Interviewer: The target here is a zinc-binding protein, and the binder is a nanobody. The site is mostly one helix studded with glutamates, with a few alanines and leucines between them and a lysine on a neighbouring helix. How does a binder hold something so acidic, yet greasy in patches? The sequences first, numbered simply along each chain.
Target: MSTTEKPSGTPETALFVCFGGMSNVGTLTGLAGLEVMKQLGRQKACIFCLGGLPTQAPTVLKATEGAQHIITVDGCSINCARKLVEAAGFTPDRSLTLVTDCEIPKKSSFDFTEEDVQKVVRAILEALEEIEADKAAEAQTAP
Starting nanobody: QVQLQESGGGLVQAGGSLRLSCAASGNTDSILVTGWYRQAPGKEREFVAAITRSGYTRYADSVKGRFTISRDNAKNTVYLQMNSLKPEDTAVYYCASGLLDYWGQGTQVTVSS

Here is the predicted structure of the unmutated complex.
Amino acid sequence: MSTTEKPSGTPETALFVCFGGMSNVGTLTGLAGLEVMKQLGRQKACIFCLGGLPTQAPTVLKATEGAQHIITVDGCSINCARKLVEAAGFTPDRSLTLVTDCEIPKKSSFDFTEEDVQKVVRAILEALEEIEADKAAEAQTAP
Amino acid sequence: QVQLQESGGGLVQAGGSLRLSCAASGNTDSILVTGWYRQAPGKEREFVAAITRSGYTRYADSVKGRFTISRDNAKNTVYLQMNSLKPEDTAVYYCASGLLDYWGQGTQVTVSS
């Protein structure tokens, strides 16, 4: 597209977290996602409104179309965040499921440690690093 | 934002070694991947190597086994150790980060036969 540049302030990475706080692993998706956003800055990575996908919120759909990367983070194997992103017509570059990818057992809402939070933060950061490293290695001509 | 400054280029005989440095300043906490690229006269810029914040590396086939990328997080600096240099390695070398949004000014490497 040579006509419309992406809006100023459009986050590079869209994080969609299930944040189903009925369980520890759902709670962890929200806490870790927020920590990633704080560490990298909003322009680099931002939690997007997951509910805006099934409600077809124009701002959310437009921002998601403009994001360079989509990562979904789900607590359990139901994978609600991934499914909602896919149902809206987008393909996640990476999808994490904490019970399998981080091997965190499902427990009640607050049954987790700070070490669990940091484990999930590292998993999200590593997913993003892998995406960026692949793109860096695929570049033939710099701008 | 982020500023990148390369150093360490120069003239070296074939078979020799050089170490390039890429010092980053500014909002360096947002840097997840730093890469080296090179451009010889009349040719397209090509990928050389990349390293992630976690330490994972990627290399172009043409440099595997000869070049090593590394980083020093305390100094916000990425290094490219170039061994067994060949005349075809002659190029301006650039470091880049931020999905190629930030580029250094380049450092010349010349390998004489």

Designer: It needs oily side chains for the patches, and polar or positive ones for the acids. In the starting model, L32 and V33 in CDR1 cover the first, with L32 lying between the target's L40 and L128. In CDR2, T52 and S54 hydrogen-bond to the target's E129, and R58 pairs with its D134. One caution: poses and rankings alike are computed, taken from a model's scoring of the interface, and nothing here is measured.

Interviewer: Start in CDR2, then, with T52S. What is the threonine doing?

Designer: T52 hydrogen-bonds to the target's E129 and packs against it. With serine there, the modelled interaction gets stronger, so T52S joins the parent. S52 keeps both contacts with E129. The visible gain is nearby, where the binder's Y56 now packs on the target's E130 and hydrogen-bonds to D134. Serine is threonine without a methyl group, so perhaps the smaller side chain lets the loop settle better, though that is an inference.

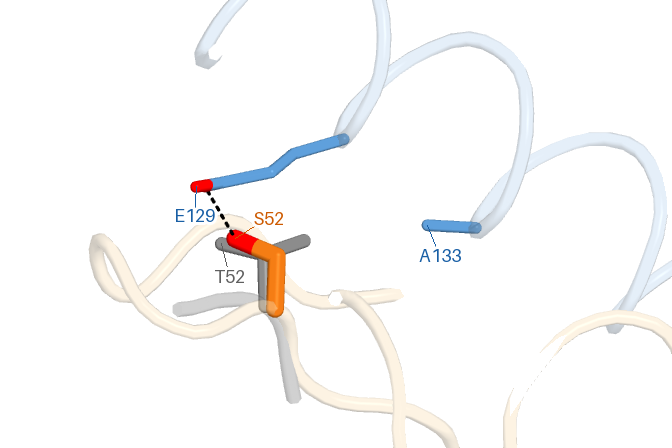
T52S in close-up, with the old side chain in gray, the new one in orange and the target's E129 and A133 in blue. Each close-up shows one of several predicted models, with close polar atoms joined by dashes; only those that persist from model to model count as bonds in the text.

Interviewer: Y56 is the next residue to change, as Y56N. What is at stake?

Designer: In the parent, this CDR2 tyrosine packs on the target's E130 and A133 and hydrogen-bonds to D134. The mutation is expected to hurt, and badly: the model no longer settles on a docked arrangement, so there are no new contacts to read. The parent keeps its tyrosine. Asparagine is polar but small, and probably can't replace the broad contact of an aromatic ring.

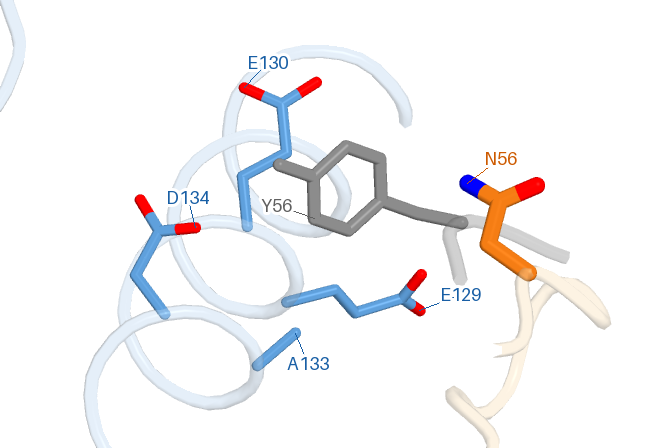
Y56N in close-up, beside the target's E129, E130, A133 and D134.

Interviewer: The next round pairs two mutations, S52R in CDR2 and L100R in CDR3. Two positive charges are facing an acidic helix. What do the old residues touch?

Designer: S52 has its hydrogen bond and packing on the target's E129, while L100 only grazes A139. The predicted result is a large loss, with no reliable pose for the pair, and the parent stands. Arginine's charge should suit glutamate, so the likelier trouble is its bulk, but this round can't say which of the two mutations does the damage.

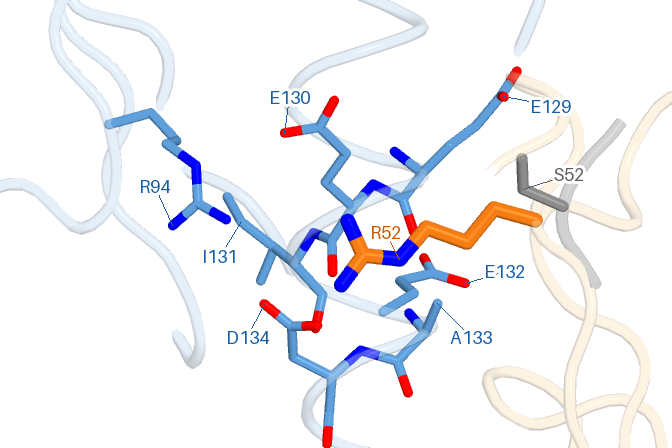
S52R laid onto the parent's pose, with the target's E129, E130, E132 and D134 among the residues drawn.

Interviewer: Then S52K, on its own, bears on that question. Same serine, same contacts with E129?

Designer: The same. And the modelled interaction again gets much weaker, with no dependable placement for the binder, so S52 stays. This points to position 52 itself as a poor home for a long, positive side chain, whatever L100R contributes. The serine is already close to E129, and a longer chain probably doesn't fit in that space.

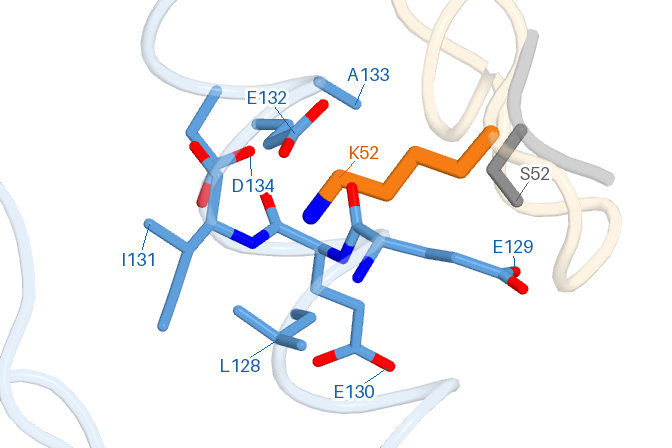
S52K laid onto the parent's pose, near the target's L128, E129, E132 and A133.

Interviewer: Over to CDR1, and L32P. How much does that leucine touch?

Designer: A great deal: L32 packs on the target's L40, K44, L128, E129 and E132, bridging the two helices. Proline there is predicted to be far worse, and the model finds no trustworthy pose. The parent is unchanged. Proline is rigid and has less oily surface than leucine, so it may both stiffen the loop and cover the leucines poorly.

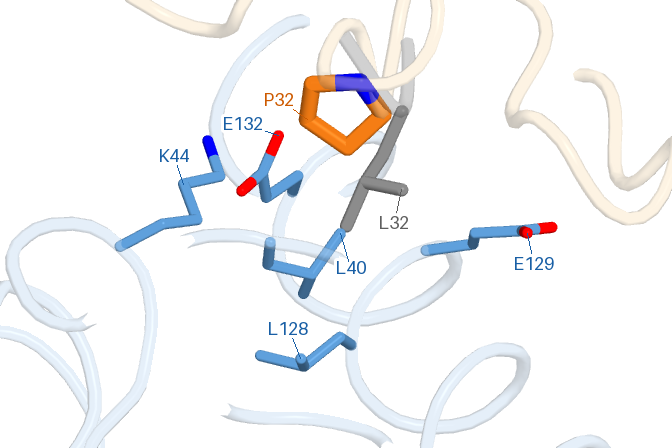
L32P laid onto the parent's pose, with the target's L40, K44, L128, E129 and E132.

Interviewer: Another pair follows: R58K in CDR2 with G98S in CDR3. What do those two positions do in the parent?

Designer: R58 packs on the target's A133 and A137 and forms a salt bridge with D134. G98 sits at the start of CDR3, just brushing E132. Together the mutations are expected to hurt, plainly though not drastically, and neither is kept. Yet K58 holds the salt bridge and still packs on both alanines, and S98 makes only light contact with K44 and E132. The contacts don't explain the drop, and the two mutations can't be told apart.

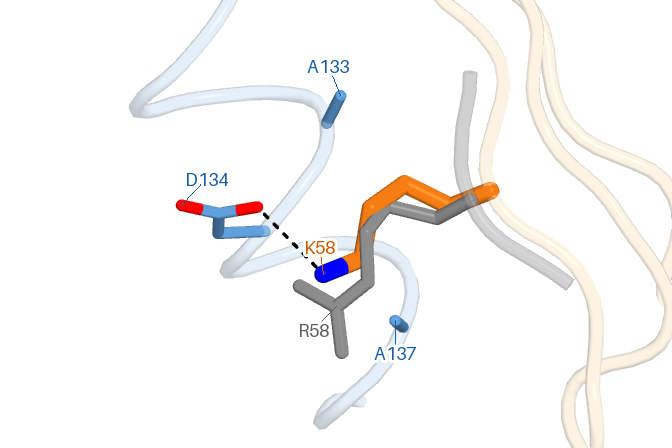
R58K in close-up, with the target's A133, D134 and A137.

Interviewer: Back to L32, this time as L32M. Methionine is oily too, so how does it compare?

Designer: The leucine's partners are still L40, K44, L128, E129 and E132 on the target. For so mild a swap the predicted loss is large, and the parent keeps L32. M32 still packs on L128, E129 and E132 but lets go of L40 and K44. Nearby, the binder's V33 loses its packing on E129 and R58 its packing on A133. Since both side chains are oily, shape is the likelier reason: methionine is longer and more flexible than the compact, branched leucine.

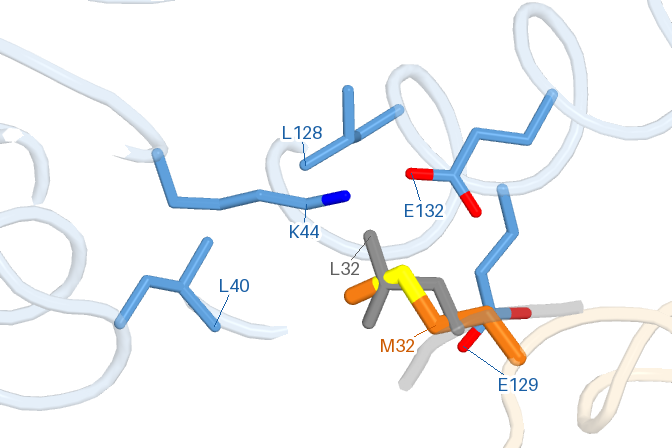
L32M in close-up, between the target's L40, K44 and L128, with E129 and E132 nearby.

Interviewer: R58N takes the charge away from R58 altogether. What does the arginine have to lose?

Designer: Its salt bridge with the target's D134 and its packing on A133 and A137. The modelled interaction gets far weaker, and no convincing pose survives. R58 remains in the parent. Asparagine is neutral and short, so it can't make a salt bridge and offers little to cover the alanines.

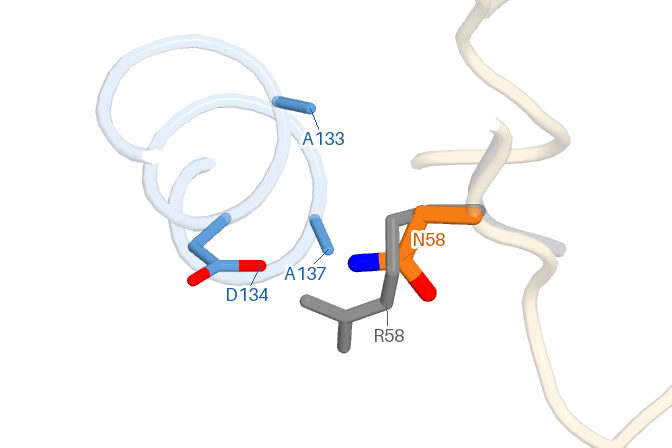
R58N in close-up, with the target's A133, D134 and A137.

Interviewer: In CDR3, L99N swaps an oily residue for a polar one. Where does L99 sit?

Designer: Among polar neighbours: it packs on the target's Q68 and E132. Asparagine is expected to help, and L99N enters the parent alongside T52S. N99 turns to the target's E12, packing on it and hydrogen-bonding to it, and the binder's Y56 also gains packing on D134. A likely reason is that a leucine gets little from acidic surroundings, while a neutral amide can hydrogen-bond there.

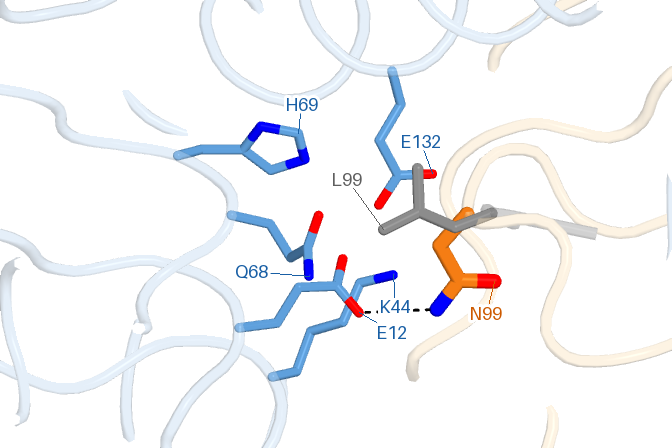
L99N in close-up, with the target's E12, K44, Q68, H69 and E132.

Interviewer: Now a pair at the start of CDR1, D29Y and S30I. Two polar residues become larger, oilier ones. What are they near?

Designer: D29 lies loosely by the target's Q39 and L40, and S30 by L40 and K44, so neither does much. With both changed, the modelled interaction gets stronger, and the pair goes into the parent. Y29 now packs on L40. I30 hydrogen-bonds to K44 through its backbone, so that bond isn't made by the new side chain. L32 gives up its packing on E129. Oily surface beside a leucine plausibly helps, but the two mutations come together and share the credit.

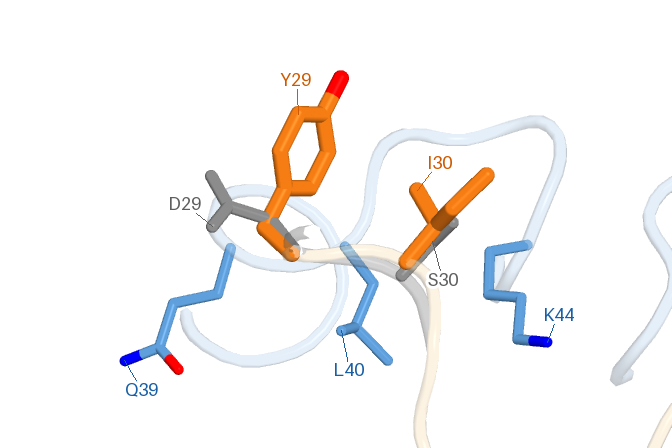
S30I and D29Y in close-up, with the target's Q39, L40 and K44.

Interviewer: D101Y removes an acid from CDR3. Isn't that aspartate close to a glutamate?

Designer: Yes, D101 sits near the target's E12, like charge against like. Even so, tyrosine is predicted to be far worse, and D101 stays. Y101 packs on the target's E5 and P7 instead. The binder's L32 and Y37 pick up some packing, while Y56 loses its packing on D134 and R58 its packing on A137. The large ring may disturb contacts made elsewhere, but the contact changes are mixed and only partly account for so big a fall.

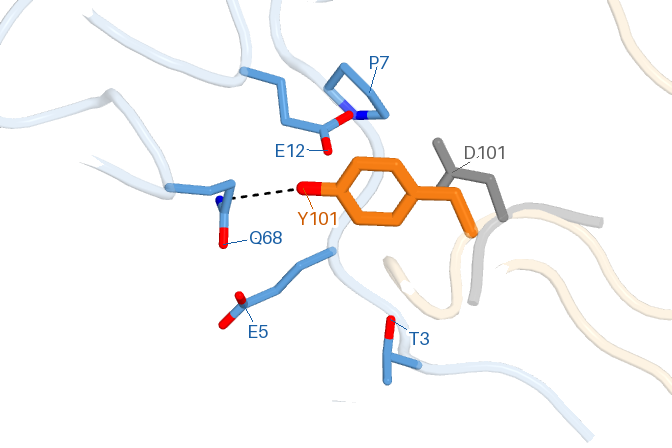
D101Y in close-up, with the target's E5, P7, E12 and Q68 among the residues drawn.

Interviewer: N99D is about the smallest change possible, an amide to an acid. What does N99 hold at this point?

Designer: The target's E12, by a hydrogen bond and by packing. The aspartate is expected to hurt, a clear step down but not a collapse, so N99 is retained. D99 does gain a salt bridge with the target's K44 and a backbone hydrogen bond to E132. But it also puts a negative charge close to both E12 and E132, and that repulsion probably outweighs the gains.

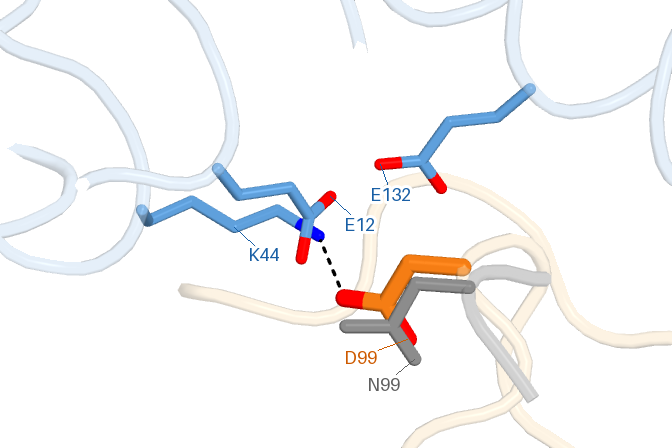
N99D in close-up, with the target's E12, K44 and E132.

Interviewer: V33N, in CDR1, brings an amide to a different spot. What surrounds the valine?

Designer: V33 packs on the target's E129, E132 and A133. Here asparagine is predicted to be much worse, with no pose the model can commit to, and V33 holds its place. The valine contributes oily packing against A133 and the flanks of the glutamates, and a polar amide is likely a poor substitute for that.

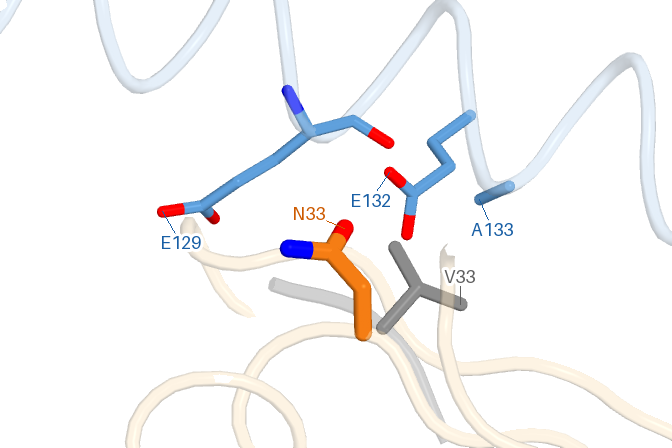
V33N laid onto the parent's pose, with the target's E129, E132 and A133.

Interviewer: Next to S52 is R53, which becomes lysine in R53K. Does the arginine do much?

Designer: It has only loose contact with the target's L40, L125 and E129. The prediction hardly moves, and the parent carries on with arginine. K53 stays near E129 alone. Both side chains are long and positive, which may be all this position asks for beside an acidic helix.

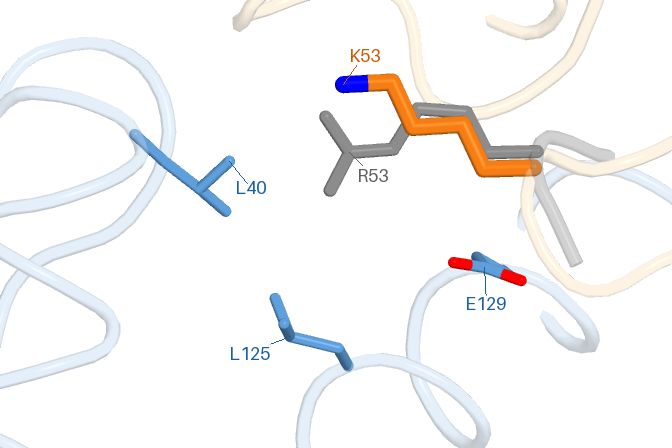
R53K in close-up, with the target's L40, L125 and E129.

Interviewer: L32M returns, now coupled with Y56D. What do both residues contact in the current parent?

Designer: L32 packs on the target's L40, K44 and L128. Y56 packs on E130, A133 and D134 and hydrogen-bonds to D134. The pair makes the modelled interaction far weaker, and neither mutation is adopted. The whole binder shifts: M32 reaches L40, L128, E129 and E132, but D56 has no lasting contact with the target. An acid facing E130 and D134 should be repelled, though L32M already looks harmful alone in an earlier parent, so the blame can't be divided.

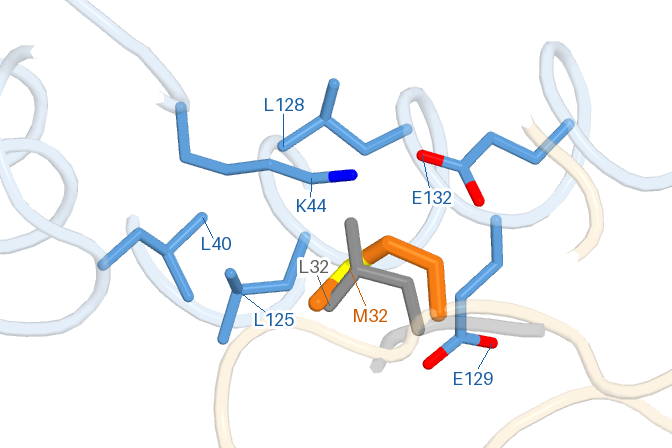
L32M in close-up, with the target's L40, K44, L125, L128, E129 and E132.

Interviewer: And R53Y, at the position where lysine makes no real difference?

Designer: The arginine's contacts are the same loose ones, with L40, L125 and E129. Tyrosine is expected to hurt severely, so R53 stays. Y53 ends up near E129 only, just as lysine does, so the contacts don't separate the two. Charge might: lysine keeps it and tyrosine doesn't.

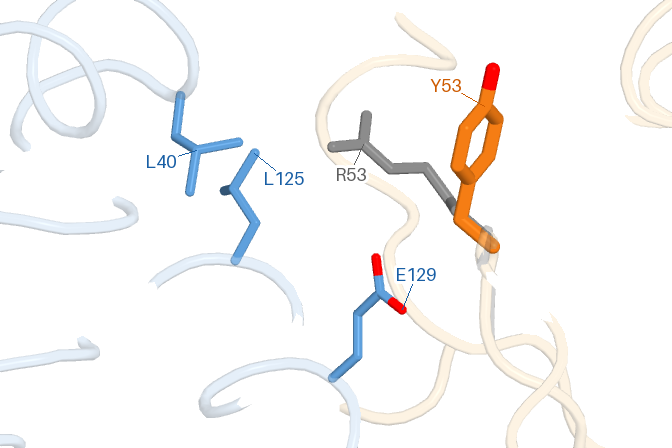
R53Y in close-up, with the target's L40, L125 and E129.

Interviewer: So which design ends up as the overall best?

Designer: The parent carrying T52S, L99N, D29Y and S30I, which is predicted to be far better than the starting nanobody.
Final design: QVQLQESGGGLVQAGGSLRLSCAASGNTYIILVTGWYRQAPGKEREFVAAISRSGYTRYADSVKGRFTISRDNAKNTVYLQMNSLKPEDTAVYYCASGNLDYWGQGTQVTVSS

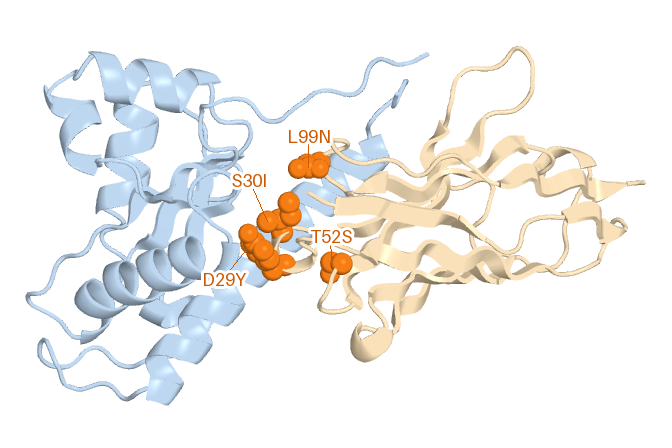
The whole final complex, target in pale blue and nanobody in pale orange, with the side chains that differ from the start shown as orange spheres.

Interviewer: What, then, does this target want from a binder?

Designer: The predictions favor a compact oily core in CDR1. Position 32 wants leucine, since proline and methionine each lose heavily, and 33 wants an oily residue such as valine rather than an amide. Tyrosine and isoleucine at 29 and 30 help as a pair beside the target's L40 and K44, with their shares unknown.

In CDR2, position 52 wants a small hydroxyl side chain against E129: serine beats threonine, and lysine fails. Position 53 wants a positive charge, 56 a tyrosine, and 58 an arginine for D134 and the alanines. Lysine at 58 is tried only alongside G98S, so its own cost is uncertain.

In CDR3, 99 wants a neutral polar residue near E12, as asparagine outranks both leucine and aspartate. What to avoid is mostly new negative charge facing the acidic helix, and long side chains where space is tight. Still, D101 sits near E12 and its one replacement, tyrosine, does far worse, so an apparent charge clash isn't by itself a reason to mutate. S54, Y37 and F47 also touch the target in the final model, but no round tests them.